# Redesigning a minibinder against an archaeal Holliday junction resolvase

Target, an archaeal Holliday junction resolvase family protein (possibly one domain of it): MSKNKNYKRGRELEYRIKKELTNAGFFGATRSAGSHGVFDVVAVAPLSYVLFVQAKRTKEKLNPETAYKEDLEKCRELAKVLPRETQLELWVWTDHKGWTDKLVIKQAGELYNKGVDAR

Starting minibinder, 91 residues, the first baseline: MREILDEIIEALEERRPPYADDFIELLEEFRKQAERLEELEDREEFDSYAFGVYILIRIIEAILGDPELAERLRRKMQEIEEELERRLRER

The two are predicted to dock like this:
């Protein structure tokens, strides 16, 4: 273990997202470089949209709208400058439960939780 | 198609708009796929990649505020599409 365990676990989550999106037919899935990027994964849904995903990890299930309020606000600000053929999502991995939340941030600022229960 | 992505990357590096580094990383990944795109013989797969490139051009237009660059890049993309159609007709 050359770095701390949290850094390595964060990169593992990004690779899980890339694998899931690749299996769903997305192209060009890539993670952002460094620890300072806004997006964790970006990919192209062919003939549909460009997807930006921010990933979060938690030990216990939280209410994502309150727990990640600041991150969601940053996504809303970015959504204002992106074209309609884009989609911003915030995915939450809960330890021992998997993806418990996949929030879609609409360009009008509305949130829609796709609610993936992987238990 | 690599030339298109190189121009976008160069503009982002020079002008450094908000989120420039994040978009450069995205475009570098798409650039790796550009060689594969030029080898495609399947029009549906090419159209899927091309759609992504057109959306990226629109994103960059908005971020850079540069409609002239965006229009030039769209024309280059149209030229690539026309060349592919010509090759497919000849096969």
């Amino acid at each position: 273990m050359s770095k701390n365990k949290n850094y390595k676990r964060g990169r593992e989550l990004e690779y899980r997202i890339k694998k899931e999106l690749t299996n769903a037919g997305f192209f060009g899935a890539t993670r952002s470089a460094g620890s300072h990027g806004v997006f964790d994964v970006v990919a192209v849904a062919p003939l549909s949209y460009v997807l930006f995903v921010q990933a979060k990890r938690t030990k216990e299930k939280l209410n994502p709208e309150t727990a990640y309020k600041e991150d969601l606000e940053k996504c809303r600000e970015l959504a204002k400058v992106l074209p309609r053929e884009t989609q911003l999502e915030l995915w939450v991995w809960t330890d021992h439960k998997g993806w418990t939340d996949k929030l879609v941030i609409k360009q009008a600022g509305e949130l829609y939780n796709k609610g993936v229960d992987a238990r | 198609m690599r030339e298109i992505l190189d121009e976008i990357i160069e503009a982002l590096e020079e002008r450094r708009p908000p989120y420039a580094d994040d978009f450069i990383e995205l475009l570098e990944e798409f650039r790796k796929q550009a060689e594969r795109l030029e080898e495609l013989e399947d029009r549906e797969e090419f159209d899927s990649y091309a759609f992504g490139v057109y959306i990226l051009i629109r994103i960059i237009e908005a971020i850079l505020g540069d409609p002239e660059l965006a229009e030039r890049l769209r024309r280059k993309m149209q030229e690539i599409e026309e060349e592919l159609e010509r090759r497919l007709r000849e096969r």

No laboratory affinity measurements support the rankings below; structures and outcomes alike are computed.

## F30→Y / I59→K

This mutant changes F30 on the binder's helix 2 and I59 on helix 3, and it ranks worse than the baseline. I59 lies against a greasy patch of the target: F52, L82, P83 and T86. With lysine there, the model no longer places the side chain reliably. F30 has no steady target contact to lose, and Y30 has no dependable placement either. A likely reason for the drop is that lysine's charge suits this oily patch poorly, though the two changes are not separated. The baseline stays.

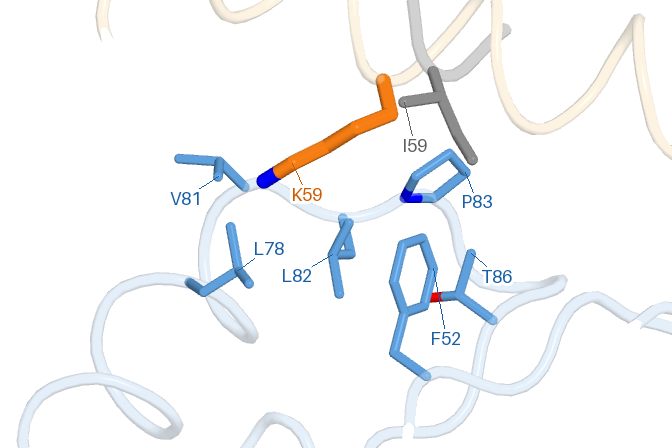
Close-up of I59→K, with the old side chain in gray, the new one in orange and the target's F52, L78, V81, L82, P83 and T86 in blue. Dashes in these pictures mark polar contacts in a single prediction; the text counts only contacts that most of the models share.

## Y19→F / R58→K

Changing Y19, in the loop before helix 2, and R58, on helix 3, gives a mutant whose predicted affinity is far higher. F19 keeps Y19's contacts with target V38 and L78 and adds E77. K58 does what R58 did, resting on target P83 and holding a salt bridge with E85. Elsewhere, binder Y49 loses target F27 and binder F51 loses E85. Shedding a polar hydroxyl beside V38 and L78 may help, but the pair cannot be split. This mutant becomes the baseline.

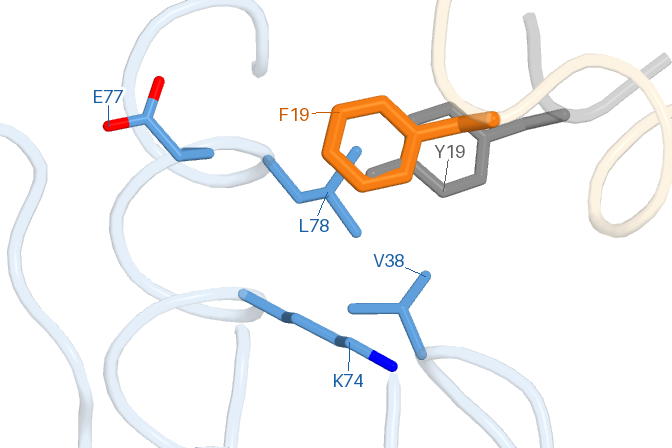
Close-up of Y19→F, with the target's V38, K74, E77 and L78.

## F23→Y / E29→I

Both changes are on helix 2, and the mutant is far inferior by the score. In the baseline, F23 sits among target F39, F52 and L78, while E29 touches T30. Neither Y23 nor I29 has a reliable modelled position, so both sets of contacts become uncertain. Tyrosine is nearly phenylalanine's size but carries a polar hydroxyl, which may be unwelcome among three greasy residues. How much I29 contributes is unknown. The baseline is kept.

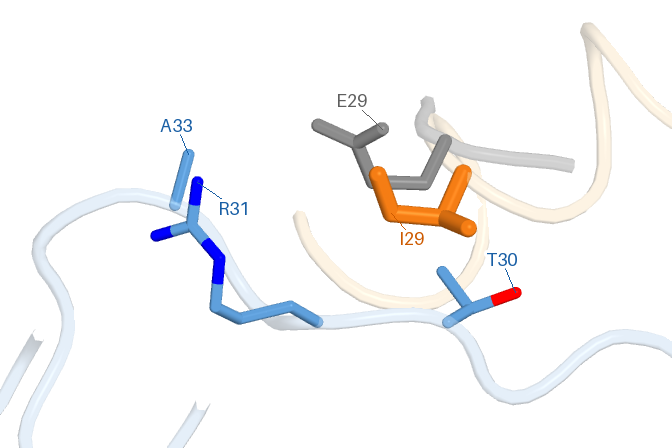
Close-up of E29→I, the variant laid onto the earlier design's pose, with the target's T30, R31 and A33.

## E29→G / F51→Y

With E29 on helix 2 and F51 on helix 3 changed together, the mutant ranks worse. G29 has no side chain and keeps only a faint contact with target T30. Y51 still lies on L47, S48 and Y49 of the target and gains a hydrogen bond to the backbone of S48, but it loses V44. Binder E25 also gains target G34, and binder Y49 gains F27. The added contacts do not rescue the score; glycine's missing side chain is one possible cause. The baseline stands.

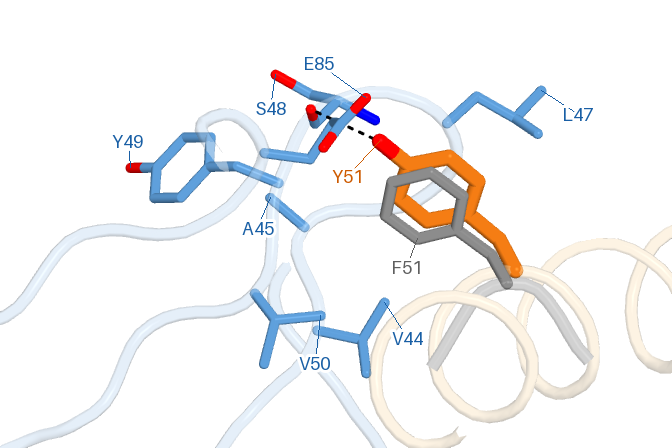
Close-up of F51→Y, with the target's V44, A45, L47, S48, Y49, V50 and E85.

## S48→N / I55→V

Two helix 3 changes, at S48 and I55, give a mutant that ranks better. S48 touches target F27 and P46. N48 keeps both, adds L47 and makes a hydrogen bond to L47's backbone. V55 still meets target V50 but gives up E85, which binder F51 now touches; binder Y49 also reaches F27. Asparagine's longer polar side chain, able to bond where serine did not, probably helps, although V55 arrived with it. This mutant is the new baseline.

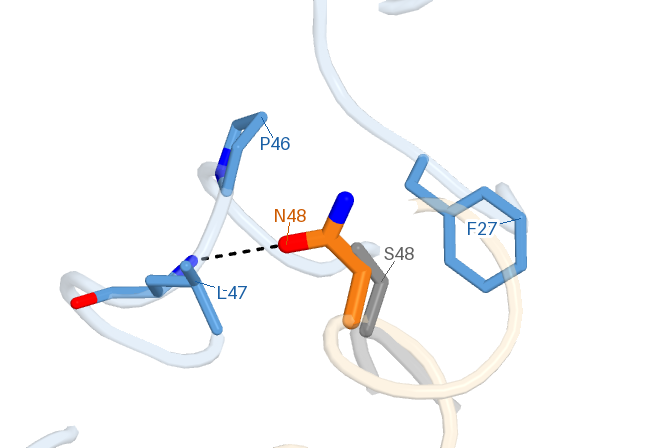
Close-up of S48→N, with the target's F27, P46 and L47.

## E45→P / A62→N

E45 and A62, both on helix 3, change here, and predicted affinity is essentially unchanged. P45 keeps E45's contact with target F27. A62 only grazes target V81, whereas N62 rests on it and makes a hydrogen bond to its backbone. Meanwhile binder N48 loses its contact with L47. The polar amide of N62 explains the new bond, but the contacts do not show why it brings no net gain. The baseline is not replaced.

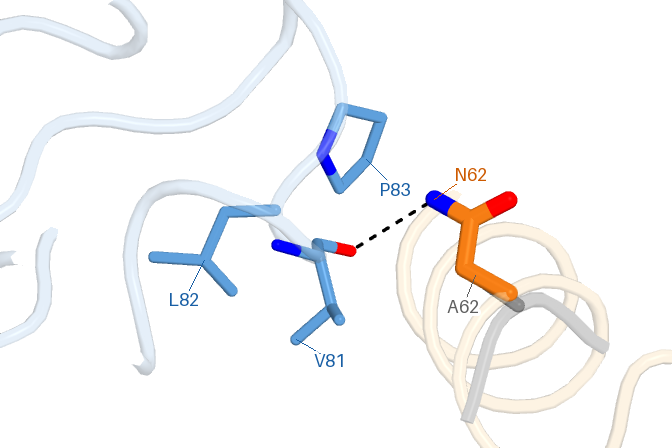
Close-up of A62→N, with the target's V81, L82 and P83.

## L26→N / K58→N

This mutant puts asparagine at L26 on helix 2 and at K58 on helix 3, and its predicted affinity is far lower. L26 lies on target T30, F39 and V42. N26 keeps F39 and V42 and forms a hydrogen bond to T30. N58 still touches P83 but, being uncharged, cannot keep K58's salt bridge with E85. That lost charge pairing is a reasonable suspect, as is a polar group in leucine's greasy place. The baseline stays.

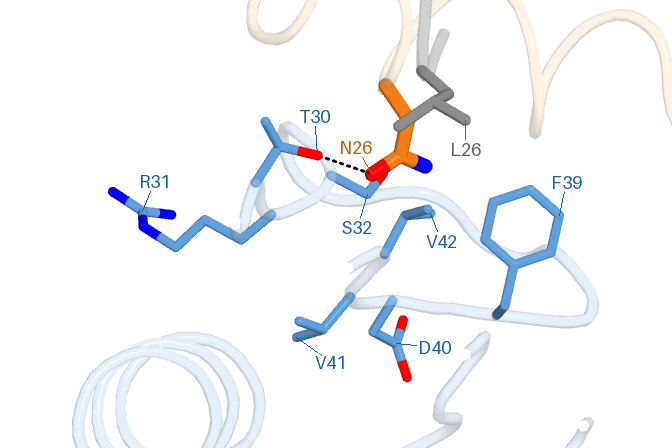
Close-up of L26→N, with the target's T30, R31, S32, F39, D40, V41 and V42.

## F23→V / L26→D

Two greasy helix 2 residues, F23 and L26, are changed at once, and the mutant ranks far worse. F23 fills space beside target F39, F52 and L78; L26 covers T30, F39 and V42. Neither V23 nor D26 is placed with confidence. Valine is much smaller than phenylalanine and aspartate is charged, so together they probably leave this greasy surface poorly covered. Which does more harm is not shown. The baseline carries on.

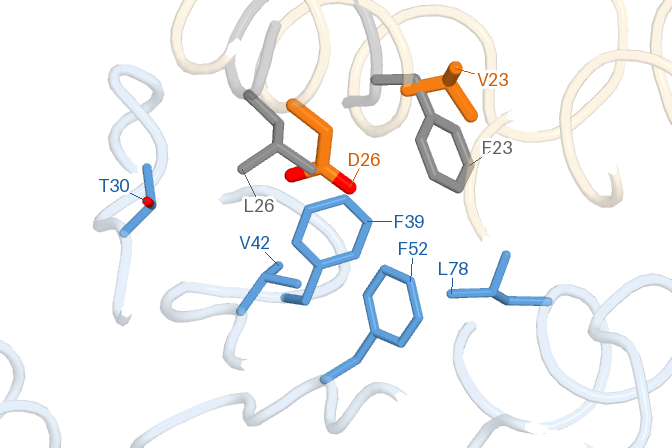
Close-up of L26→D and F23→V, the variant laid onto the earlier design's pose, with the target's T30, F39, V42, F52 and L78.

## E25→Q / V55→L

E25 on helix 2 and V55 on helix 3 change, and the result is far inferior by the score. E25's side chain bonds to the backbone of target G34; Q25 bonds to S32 instead. L55 keeps target V50 and adds E85. Around them, binder F23 loses F39, L26 loses T30 and N48 loses its bond to L47's backbone. Those scattered losses fit the fall, but the direct contacts do not explain them. The baseline is unchanged.

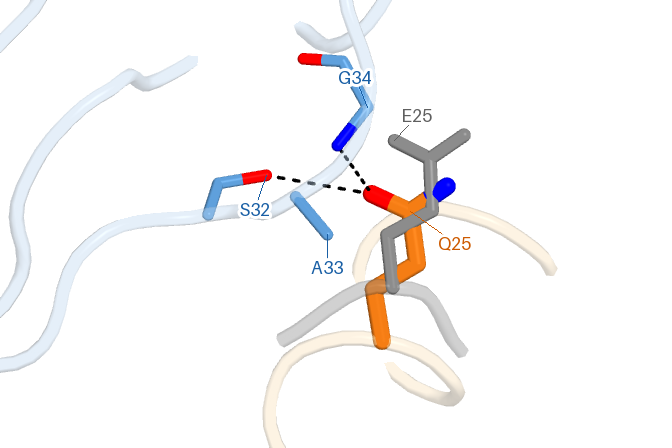
Close-up of E25→Q, with the target's S32, A33 and G34.

## F30→W / A62→N

With F30 on helix 2 and A62 on helix 3 changed, the mutant ranks better. F30 only brushes target T30; W30 lies against it and makes a hydrogen bond to it. N62 again bonds to the backbone of V81 and rests on that residue. Binder E44 gains target F27 as binder Y49 loses it. Tryptophan's larger aromatic side chain, with its polar NH, plausibly accounts for the fuller contact with T30. The pairing still leaves credit unassigned. This mutant becomes the baseline.

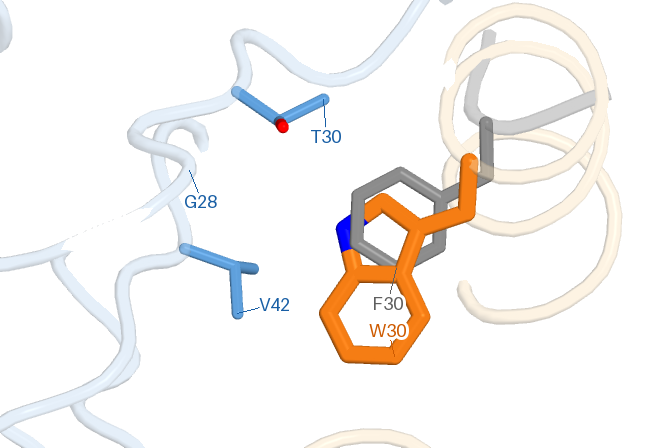
Close-up of F30→W, with the target's G28, T30 and V42.

## L37→V / L56→F

L37, on helix 2, and L56, on helix 3, are changed, and the mutant is superior by the score. Position 37 has no steady target contact before or after. L56 has none either, but F56 reaches target F52, and one greasy aromatic ring meeting another is a sensible gain. Nearby, binder E25 swaps its side-chain bond to G34's backbone for a backbone-to-backbone bond with A33. Binder E29 loses T30, and W30 loses its hydrogen bond there. The mutant is carried forward as the baseline.

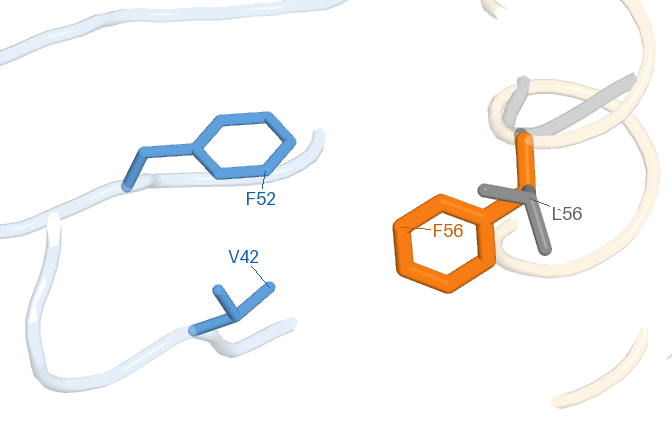
Close-up of L56→F, with the target's V42 and F52.

## L26→E / V55→F

Changing L26 on helix 2 and V55 on helix 3 yields a mutant with far lower predicted affinity. L26 now touches target T30, S32, F39 and V42. E26 keeps F39 and V42 and bonds to T30, but loses S32. F55 retains V50 and adds F52, P83 and E85. More contact at 55 therefore does not save the design. Glutamate's charge beside F39 and V42 is a likely burden, though a bulky F55 may also cost something. The baseline holds.

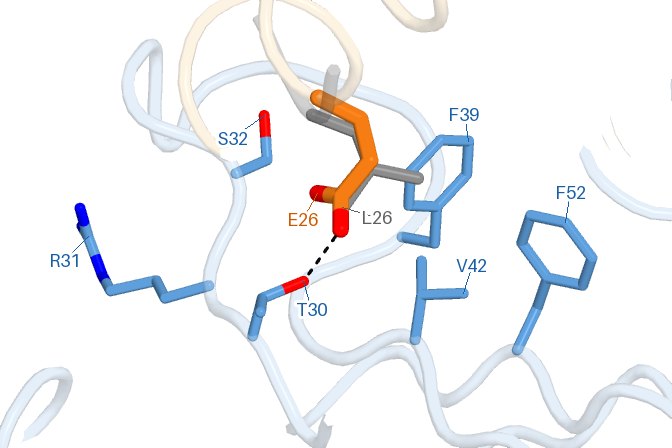
Close-up of L26→E, with the target's T30, R31, S32, F39, V42 and F52.

## F19→V / E29→Q

F19 in the loop and E29 on helix 2 are changed, and the mutant ranks worse. F19 spans target V38, E77 and L78, but V19 only skims L78. Q29 keeps E29's contact with A33 and adds T30. Binder L26 also gains F52, and Q33 gains G28 and a bond to A29's backbone, while E25 loses its backbone bond with A33. Valine's smaller size probably leaves the loop contact underfilled. The baseline remains.

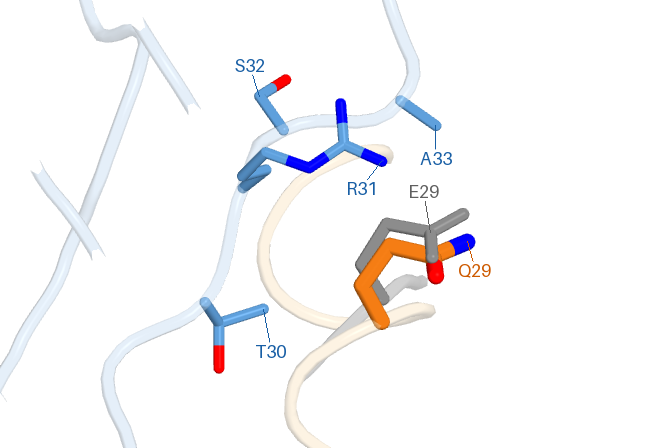
Close-up of E29→Q, with the target's T30, R31, S32 and A33.

## D22→S / F56→Y

This mutant changes D22 on helix 2 and F56 on helix 3, and its predicted affinity is lower. D22 bonds to the backbone of target V38 and lies on V38 and F39. S22 keeps the bond, but its packing moves to G37. Y56 has only faint contact with V42, V50 and F52, where F56 sat firmly on F52. Binder E25 gains contacts with H36. Serine's smaller side chain may cover less of the target, but F56→Y could matter equally. The baseline stays.

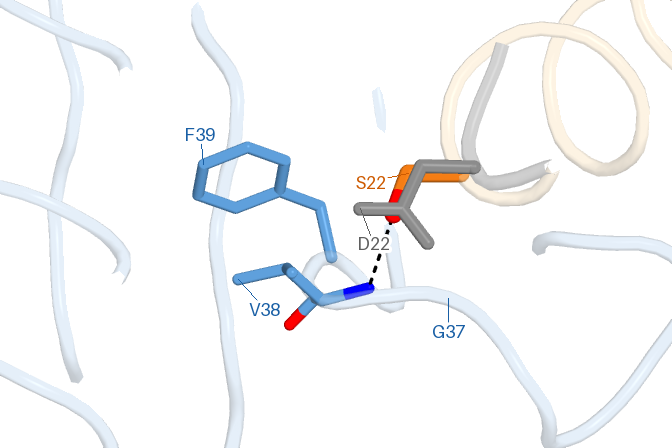
Close-up of D22→S, with the target's G37, V38 and F39.

## E44→I / N48→D

Changes at E44 and N48, both on helix 3, leave the mutant far worse in rank. E44 touches target F27; I44 has no steady contact. N48 covers F27, P46 and L47 and bonds to L47's backbone, while D48 keeps only F27. Binder W30 regains its bond to T30 and Y49 regains F27, which does not compensate. Aspartate is close to asparagine in size but negatively charged, so charge probably disfavors it here. I44 may share the blame. The baseline is retained.

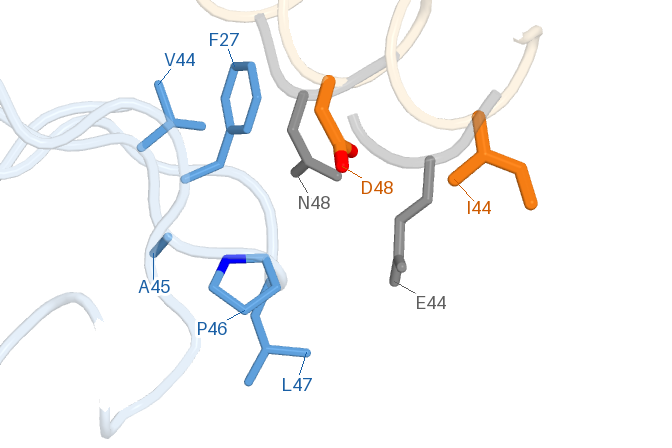
Close-up of N48→D and E44→I, with the target's F27, V44, A45, P46 and L47.

## L26→M / N48→P

With L26 on helix 2 and N48 on helix 3 changed, the mutant is far inferior by the score. M26 stays greasy and keeps target F39 and V42, but loses T30 and S32. P48 holds F27 alone, without P46, L47 or the bond to L47's backbone. Proline's side chain has no polar group to replace that bond, a likely part of the loss. Binder E44 also loses F27, and F51 loses E85. The baseline is kept.

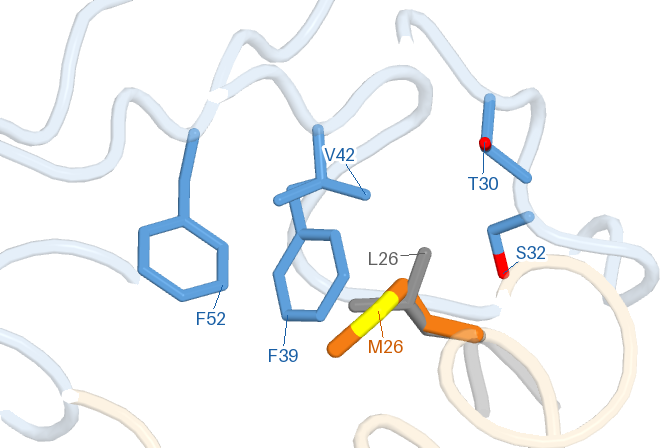
Close-up of L26→M, with the target's T30, S32, F39, V42 and F52.

## D22→L / E29→H

Both changes fall on helix 2, and predicted affinity is far lower. L22 keeps target V38 and F39 and adds G37, yet a greasy side chain cannot make D22's hydrogen bond to V38's backbone. H29 touches T30 rather than A33. Binder F19 also loses V38, and E25 loses its backbone bond with A33. The missing polar group at 22 is a plausible cause, but H29 is not ruled out. The baseline stands.

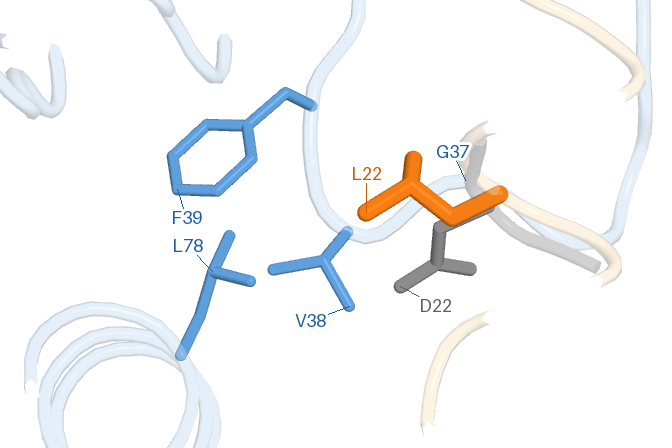
Close-up of D22→L, with the target's G37, V38, F39 and L78.

## D22→A / E29→R

Here D22 and E29 on helix 2 change again, to alanine and arginine, and the mutant ranks worse. A22 keeps only target F39, losing V38 and the bond to its backbone. R29 touches T30 and bonds to the backbone of R31, but also brings its positive charge close to R31's. That repulsion, or alanine's lack of a polar group, could explain the result. Binder E25 gains H36 without restoring the score. The baseline is unchanged.

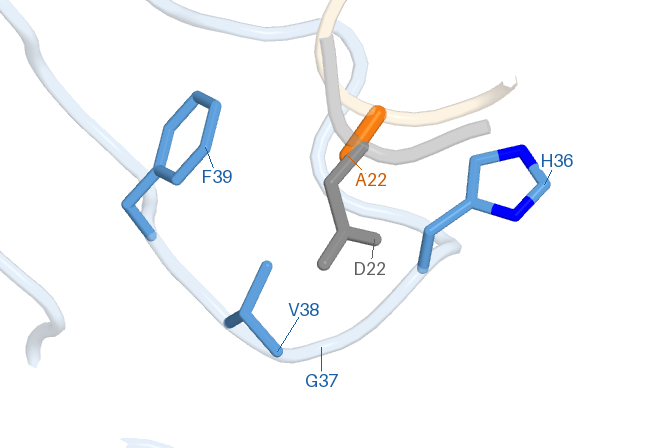
Close-up of D22→A, with the target's H36, G37, V38 and F39.

## E45→Y / N48→I

E45 and N48, on helix 3, are changed, and the mutant ranks far worse. Y45 merely grazes target F27, which E45 touched steadily. I48 keeps F27 and gains V44, but loses P46, L47 and the hydrogen bond to L47's backbone. Isoleucine has no polar group to make that bond, which probably hurts; Y45 may add to the damage. The baseline is not replaced.

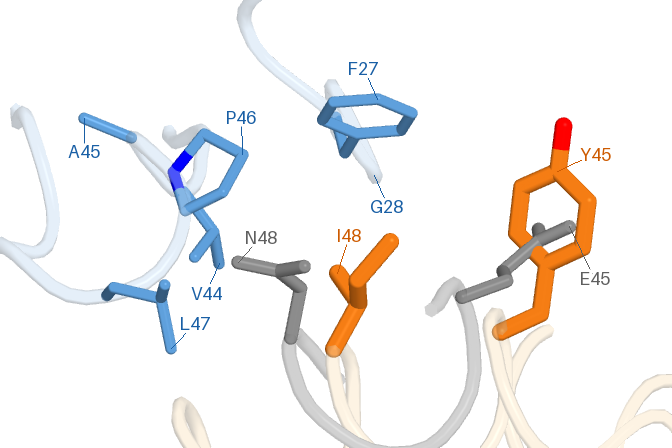
Close-up of N48→I and E45→Y, with the target's F27, G28, V44, A45, P46 and L47.

## The best design

The L37→V / L56→F mutant finishes as the best design, ranking far better than the start: MREILDEIIEALEERRPPFADDFIELLEEWRKQAERVEELEDREEFDNYAFGVYVFIKIIENILGDPELAERLRRKMQEIEEELERRLRER

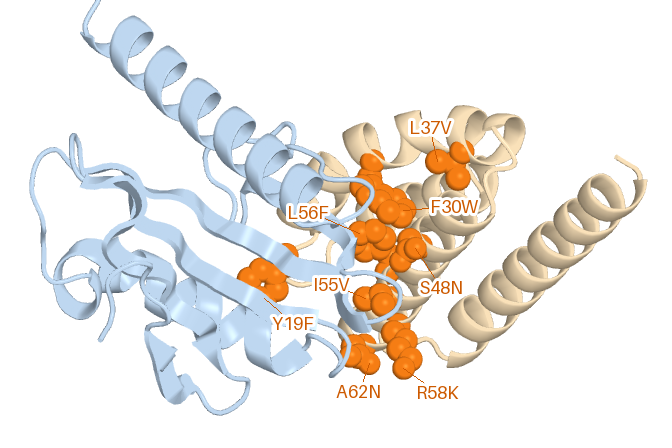
The whole final complex, target in pale blue and binder in pale orange, with the side chains that differ from the start shown as orange spheres.

## What this target wants from a binder

The predictions favor a greasy core with selected polar contacts around it. Binder F19, F23 and L26 cover target V38, F39, V42, F52 and L78. Phenylalanine is favored at 19 and 23, and leucine at 26, where asparagine, aspartate, glutamate and methionine all appear in far worse mutants. I59 should stay greasy, and F56 is favored against F52.

Polar groups appear to matter where they meet the target's backbone. N48, bonded at L47, is the clearest case: aspartate, proline and isoleucine there all come with large drops. D22 plays a similar part at V38, though serine keeps that bond and still ranks worse. N62 bonds at V81, but its mutants score once level and once better. At 58, a positive charge facing E85 is favored over asparagine.

W30 is a promising partner for T30, and E29 is best left alone, since all five replacements sit in worse-ranked mutants. Avoid charge in the greasy core, undersized side chains at 19 and 23, and judging a change by contact count alone. Nearly every lesson comes from paired changes, so each remains a lead to test singly.